Fitting a minibinder to a strand edge on a phosphoesterase

An exposed strand edge poses an awkward chemical problem. Its backbone groups already hydrogen-bond with water, so a binder must replace those bonds while accommodating the side chains around them. On this target, a phosphoesterase from the Patescibacteria group, those side chains are a mixture of acidic, basic and hydrophobic ones. All the complexes described here are modeled, and the binding outcomes are predictions drawn from them, not measurements.

The target sequence is: MKIAIVSDTHDNIPNFKKVIDFLNKEKVDLMLHCGDICNQETIDEAVKSFKGEIKFVRGNGDYDLHNIPEKMEIELDNKKIAFIHYPDKARELAESKNSSRVSGQEYDLVFYGHTHRPWEEKVGNPSTGSGQVCRLVNPGELAGQRYKPCFALYDTKTDKLELKILEKI

The starting minibinder, 79 residues long, is: GIITVTVDADTDDPYDLAAAALVKAGLAEPDDDPFMWVHGDPSDPDEPAEVSVDDDDVEYLVDIYPGDPADVEIRRLNQ

Predicted complex (target, then binder):
Amino acid sequence: MKIAIVSDTHDNIPNFKKVIDFLNKEKVDLMLHCGDICNQETIDEAVKSFKGEIKFVRGNGDYDLHNIPEKMEIELDNKKIAFIHYPDKARELAESKNSSRVSGQEYDLVFYGHTHRPWEEKVGNPSTGSGQVCRLVNPGELAGQRYKPCFALYDTKTDKLELKILEKI
Amino acid sequence: GIITVTVDADTDDPYDLAAAALVKAGLAEPDDDPFMWVHGDPSDPDEPAEVSVDDDDVEYLVDIYPGDPADVEIRRLNQ
Repeated sequence: MKIAIVSDTHDNIPNFKKVIDFLNKEKVDLMLHCGDICNQETIDEAVKSFKGEIKFVRGNGDYDLHNIPEKMEIELDNKKIAFIHYPDKARELAESKNSSRVSGQEYDLVFYGHTHRPWEEKVGNPSTGSGQVCRLVNPGELAGQRYKPCFALYDTKTDKLELKILEKI
Repeated sequence: GIITVTVDADTDDPYDLAAAALVKAGLAEPDDDPFMWVHGDPSDPDEPAEVSVDDDDVEYLVDIYPGDPADVEIRRLNQ
């Protein structure tokens, strides 16, 4: 299953629409938005235009969007994924242990936003019997306020994560 | 081929270090704004921060070893 991860749109509807059009052409099934949307018009446009499912979490700029949770989890193809806006909370999730899972980690991936910086870390103890870690990932920003706009694509079947640069799609 | 440079910087920010390394190596201008994606744990002194760089379709992998000065390895990935 292909999942898009986006964040920090900050009302940049033109950039968000570019991503949505690309994702529709690529037949991406699910989009995860890590927060700072930042208005209802942007949500409504995304829901109207995207053919797959969109899930949002609430960022610091979303203070008046009351029906959006601060954290979400999904489980697909034996991958347990969490997303949340804030880096410190995202790291806490990535460090969470679960001895009932083969990996020993609660989550396989944790996505976050807030810093607008494309970033990937491996969190966990690779010396465990499985050698598994949690991938802690920021997909960058759609707004283009600080850095070039980008987003992430994740394939749950292949475990492949890549960043897409908006100017190249 | 690997290009190796040292970077004297007042920061440990992998974005700033990678940008400075590319300029010092003669691969970029100071006012360039390449796309960069950071990999790794900067709190681990034994693991380099690794930066994927896309500068107008020229792709680099930049490994930053922490220090004063920082040791930086630049590897072109395409062509």

The binder's second strand pairs with the target's edge, with binder V38 and G40 supplying backbone hydrogen bonds. Along the same strand, F35 and W37 lie against a patch that includes target P118 and L163. Binder P14 and Y15, in the first helix, touch target W119. Salt bridges join binder D13 to target R117, and binder D54 and D57 to target K168. Every swap is made in the binder, on the running best, which at first is this starting design.

The first design makes the swaps Y15L and V38L. Basically, the pair pushes predicted binding sharply downward. In the starting binder, Y15 rests against target R117 and W119 and hydrogen-bonds to the backbone of P118, while binder V38 also touches target W119. Leucine lacks tyrosine's flat ring and favors strands less than valine does, so either swap could be costly. The variant cannot be placed reliably on the target, which leaves its new contacts unknown.

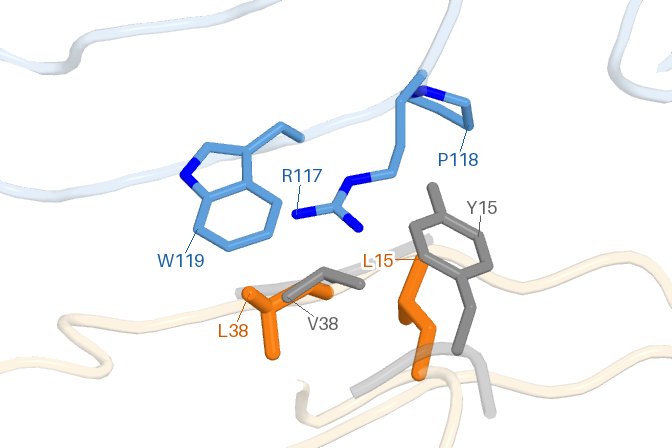
V38L and Y15L are shown with old side chains in gray, new ones in orange, and target R117, P118 and W119 in blue. These views use one predicted model apiece and draw its polar contacts as dashes; a bond that most other predictions lack is treated as absent in the text.

The variant with P34L and G40V is predicted to bind the target far better. Binder position 34, in a loop, makes no lasting contact before or after. On the second strand, V40 keeps glycine's backbone bond to target E120, adds one to K122, and lays its side chain against W119 and E121. Nearby, binder D41 loses an unfavorable approach to target E121 and now touches K122. Valine plausibly steadies and extends the strand pairing, although neither swap is tested alone. Both enter the running best.

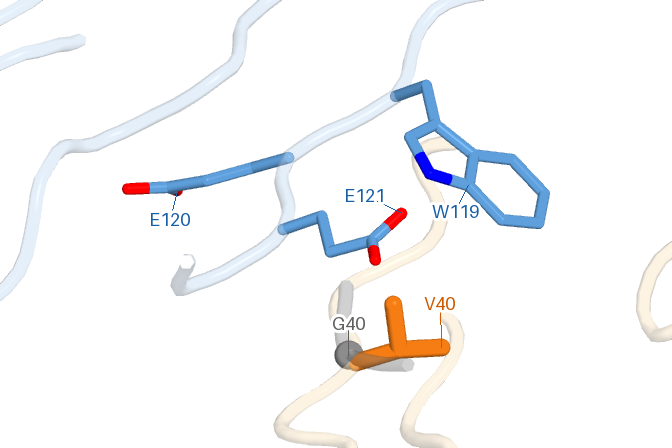
G40V is shown with target W119, E120 and E121.

The thing to know about F35I with W37Y is that the pair greatly weakens the modeled interaction. Both sit on the binder's second strand. Isoleucine still reaches target K148 and I165 but gives up phenylalanine's contacts with P118, C150 and L163. Tyrosine keeps most of tryptophan's neighbors and hydrogen-bonds to target E120, while binder H39 loses its own bond to that residue. Poorer coverage of the hydrophobic patch is a likely cause, and neither swap is kept.

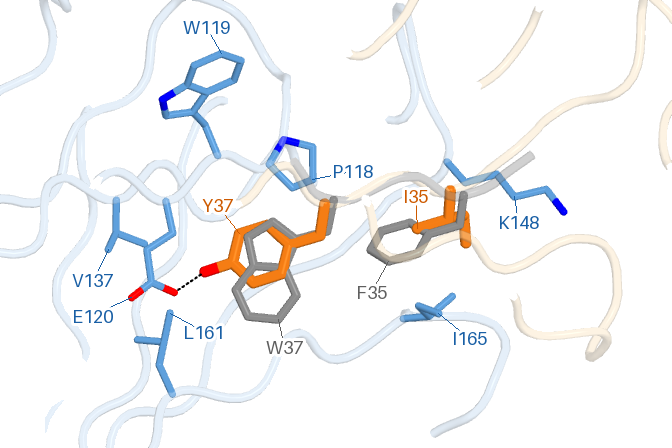
W37Y and F35I are shown with target residues including P118, E120, K148 and I165.

With W37N and V40R, the predicted interface is much worse than that of the running best. Binder W37 normally spans target P118 to E120 and L161 to L163, an area that a small, polar asparagine could hardly cover. Arginine puts a long, charged chain where valine meets target W119. No dependable bound arrangement emerges, so these explanations remain guesses, and the design is set aside.

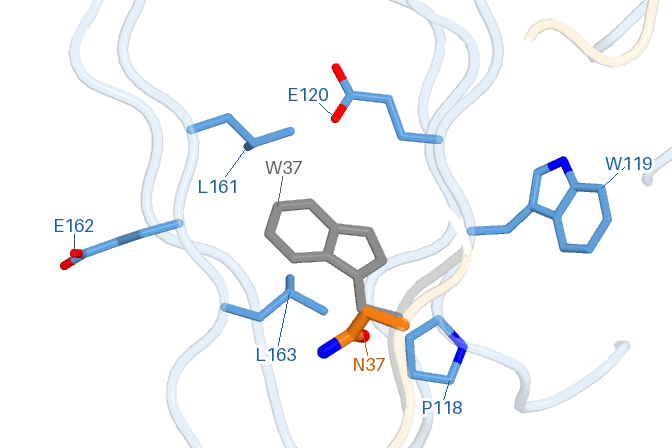
W37N, laid onto the earlier design's pose, is shown with target P118, W119, E120, L161, E162 and L163.

Basically, D33G pushes computed binding downward. In this binder loop, aspartate both leans against target K148 and makes a backbone hydrogen bond to it, whereas glycine keeps only the bond. The side chain therefore seems useful, perhaps for its contact, its charge near a lysine, or its restraint on the loop. Aspartate stays.

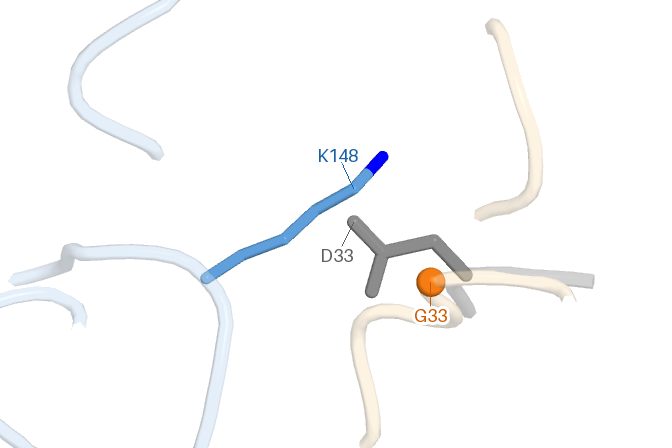
D33G is shown with target K148.

The design combining F35M, P42R and D54R is expected to bind the target much less well. Methionine touches the same target residues as phenylalanine. In the loop after the second strand, binder R42 gains a salt bridge to target E121 and a backbone bond to K122. On the third strand, binder R54 still touches target I165 but loses the salt bridge to K168. A positive charge near that lysine may outweigh the gains, though the three effects cannot be separated here. None is carried forward.

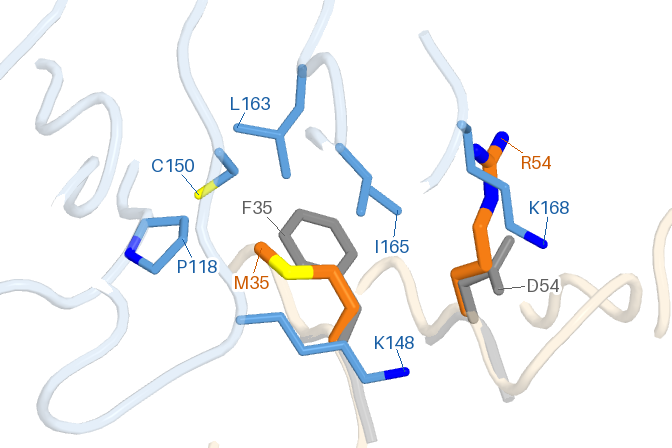
F35M and D54R are shown with target P118, K148, C150, L163, I165 and K168.

The thing to know about P66D is that it strengthens the predicted interaction. This binder loop position has no stable contact with the target as either residue. Elsewhere, binder Y15 picks up a contact with target Y147, so the effect may be indirect, but the contacts do not show how it arises. P66D joins the running best.

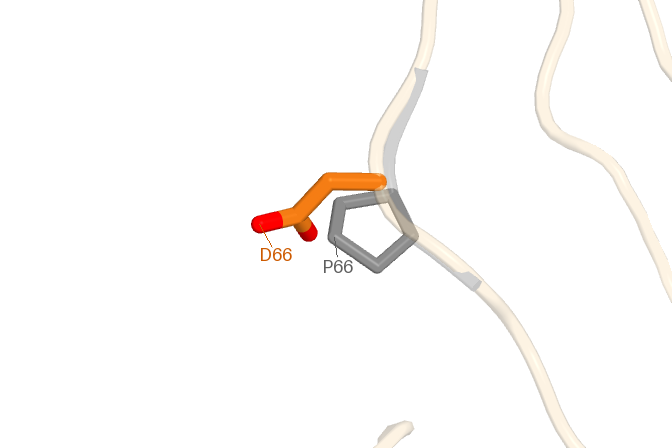
P66D is shown, with no target residue close enough to draw.

For Y15H, D33S and V38R together, the modeled interface is far poorer than that of the running best. The swaps alter the helix residue lying against target R117, W119 and Y147, the loop residue at target K148, and a valine in the paired strand. All sit near basic target residues, so removing an acid and adding an arginine may be unfavorable. The binder's placement is too uncertain to check this, and the swaps are dropped.

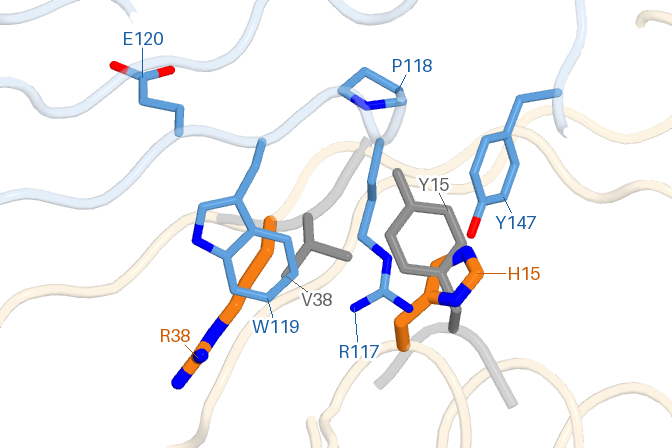
Y15H and V38R are shown with target R117, P118, W119, E120 and Y147.

Basically, combining Y15A, F35Q and V40F drives predicted binding steeply downward. Binder A15 only grazes target R117, and binder Q35 loses target P118, C150 and L163. Binder F40 retains valine's contacts, but the binder as a whole shifts. Losing two aromatic rings from their packing sites probably costs more than a new ring elsewhere can repay. The running best is unchanged.

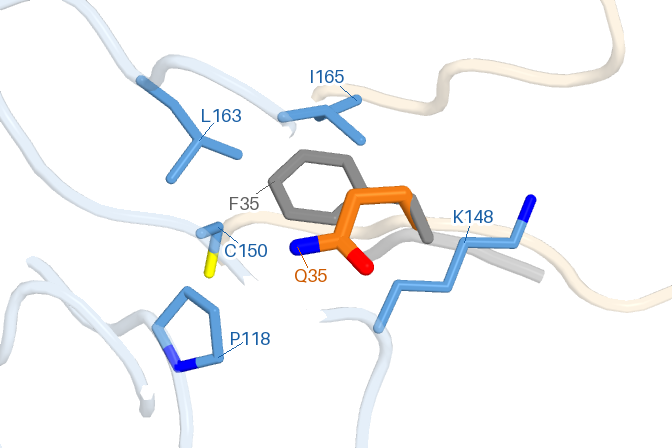
F35Q is shown with target P118, K148, C150, L163 and I165.

The Y15I, V40D and D57T variant is predicted to bind far worse. It has no trustworthy pose, so only the old contacts offer clues. Isoleucine removes the ring beside target R117, aspartate would bring a negative charge toward target E121, and threonine cannot keep the binder loop's salt bridge to target K168. Any of these could contribute, and all are discarded.

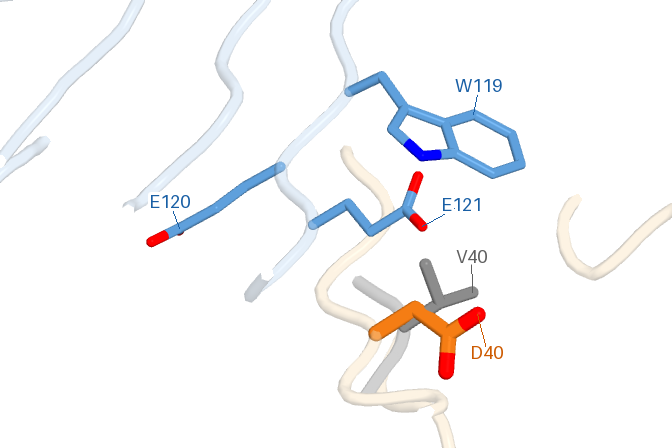
V40D is shown with target W119, E120 and E121.

The thing to know about D33A with D68A is that the pair greatly weakens the computed interaction. Binder A33 loses the backbone bond to target K148 and scarcely reaches that residue. Binder position 68, in another loop, has no regular target partner either way. The contacts point toward position 33, in line with the glycine result, and both aspartates stay for now.

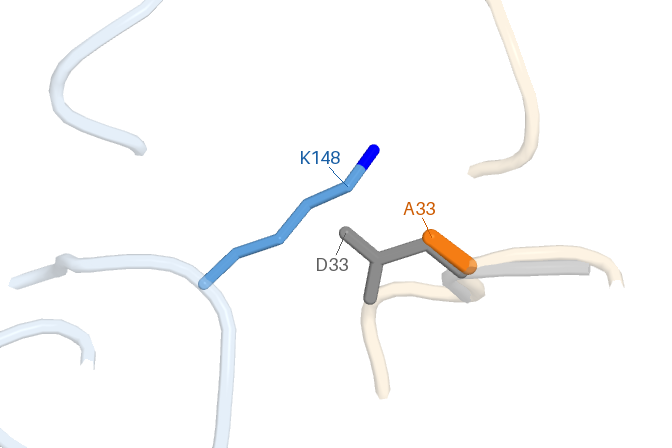
D33A is shown with target K148.

With F35M alone, the predicted interface is worse than that of the running best. Methionine again reaches target P118, K148, C150, L163 and I165, although binder Y15 loses touch with target Y147. Having the same neighbors need not mean fitting them equally well, and a rigid ring probably fills this patch better than a flexible chain. Phenylalanine is retained.

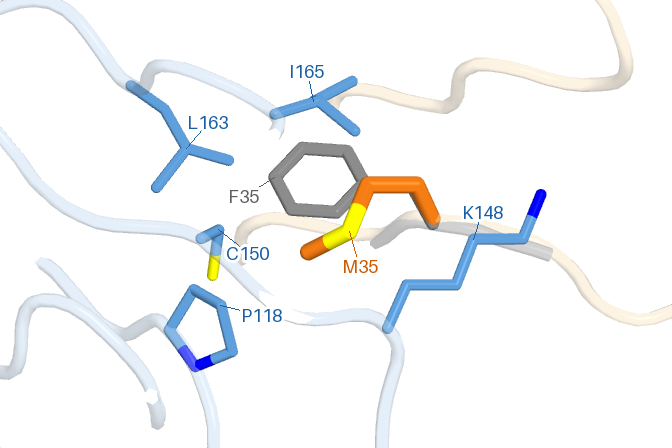
F35M is shown with target P118, K148, C150, L163 and I165.

Basically, Y15F with D71R leaves expected binding about where it is. Without the hydroxyl, binder F15 loses the hydrogen bond to target P118 and rests against that residue instead, keeping R117 and W119 but not Y147. Binder position 71, on the fifth strand, makes no consistent contact. The hydroxyl appears dispensable, but the running best stands.

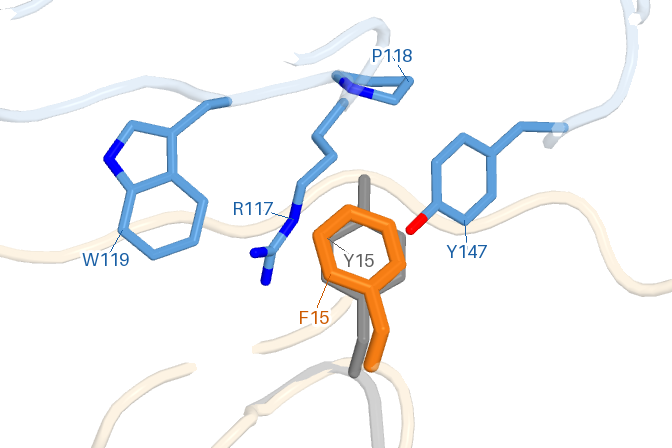
Y15F is shown with target R117, P118, W119 and Y147.

The Y15F and D68A variant is modeled to bind about as well as the running best. Here binder F15 touches target R117, P118, W119 and Y147, while binder A68 has no steady partner. The result again suggests that the ring matters more than the hydroxyl. It also makes D33A the likelier cause of the earlier loss with D68A. This design is not adopted.

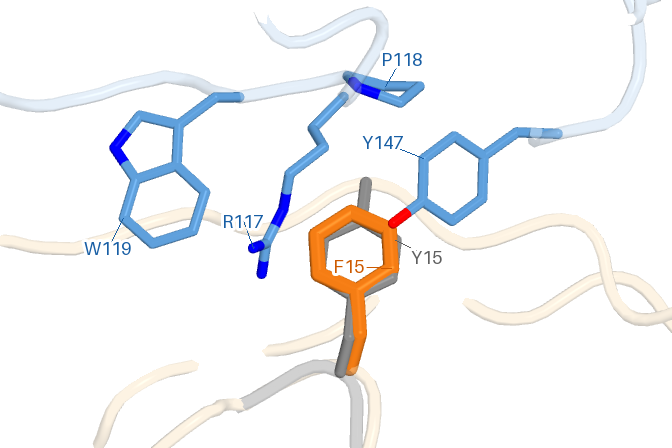
Y15F is shown beside target R117, P118, W119 and Y147.

The thing to know about D71R alone is that it leaves the predicted interaction essentially unchanged. Neither side chain settles against the target, which probably explains why even a charge reversal is tolerated. The swap is not kept.

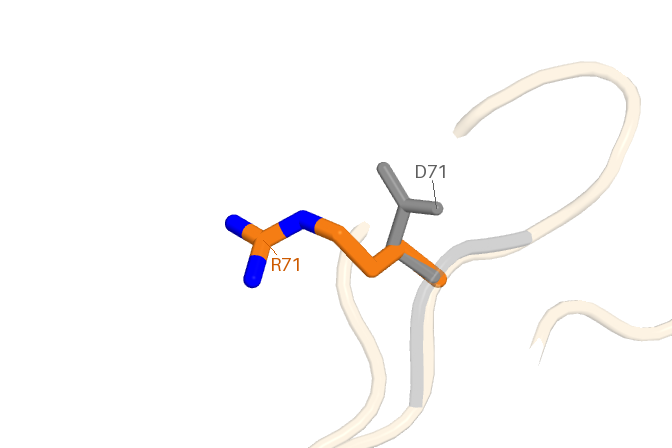
D71R is shown, with no target residue near enough to draw.

For D41E, D54Y and D57E, the computed interface is far worse than that of the running best. Binder E41 still touches target K122, and binder Y54 still touches target I165, but both salt bridges to target K168 disappear. Binder E57 keeps its charge yet hardly meets the lysine, suggesting that geometry matters too. Binder P14 and Y15 also lose contact with target W119 and Y147, respectively. The cost cannot be assigned to one swap, and all three are dropped.

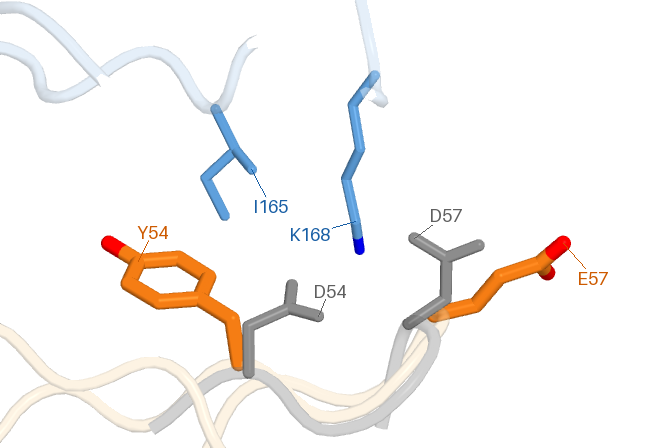
D54Y and D57E are shown with target I165 and K168.

Basically, combining Y15F, S52E and D68A pushes predicted binding upward. Binder F15 again trades its hydrogen bond for packing against target P118. Since Y15F and D68A together are about neutral on this same background, S52E on the third strand is the likely source of the gain. Neither serine nor glutamate there holds a target contact, so the contacts do not explain it. All three swaps are carried forward.

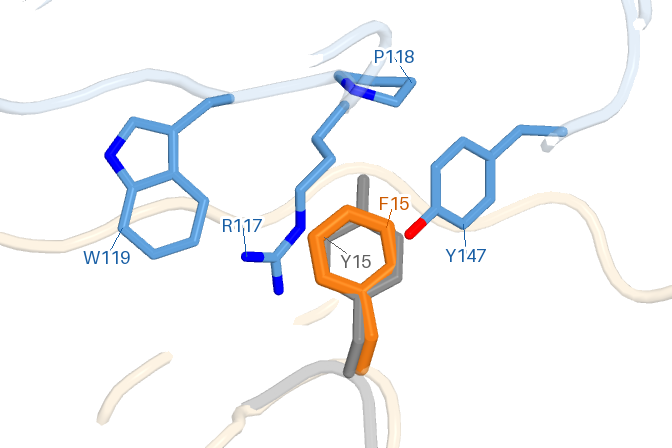
Y15F is shown among target R117, P118, W119 and Y147.

This last design is the best overall. It carries Y15F, P34L, G40V, S52E, P66D and D68A, has a confidently modeled interface, and is predicted to bind far better than the start.

Its sequence is: GIITVTVDADTDDPFDLAAAALVKAGLAEPDDDLFMWVHVDPSDPDEPAEVEVDDDDVEYLVDIYDGAPADVEIRRLNQ

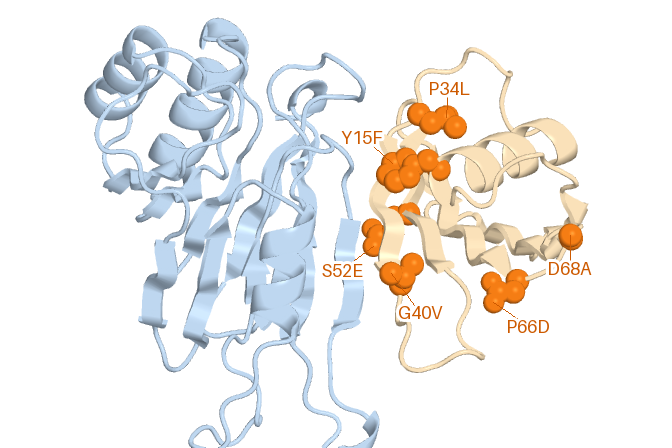
The final complex is shown with the target in pale blue, the binder in pale orange, and side chains that differ from the start as orange spheres.

The predictions favor a binder that pairs a strand with the target backbone from P118 to K122 and covers the nonpolar surface beside it. Valines at binder positions 38 and 40 suit that pairing while touching target W119. Large aromatic side chains supply the cover: phenylalanine or tyrosine at 15, phenylalanine at 35 and tryptophan at 37. Of these preferences, only the one at 35 is tested by a single swap, and the others are inferred from combinations.

Around this core, the predictions favor aspartate at binder position 33 beside target K148, and at 54 and 57 beside target K168. Binder D13 also pairs with target R117, though it is never varied. Acids at binder positions 52 and 66 appear to help without direct contact. The changes to avoid, on this modeled evidence, are replacing the aromatic side chains with smaller or more flexible ones, putting charges at binder positions 38 or 40, and disturbing the aspartates that face target K148 and K168.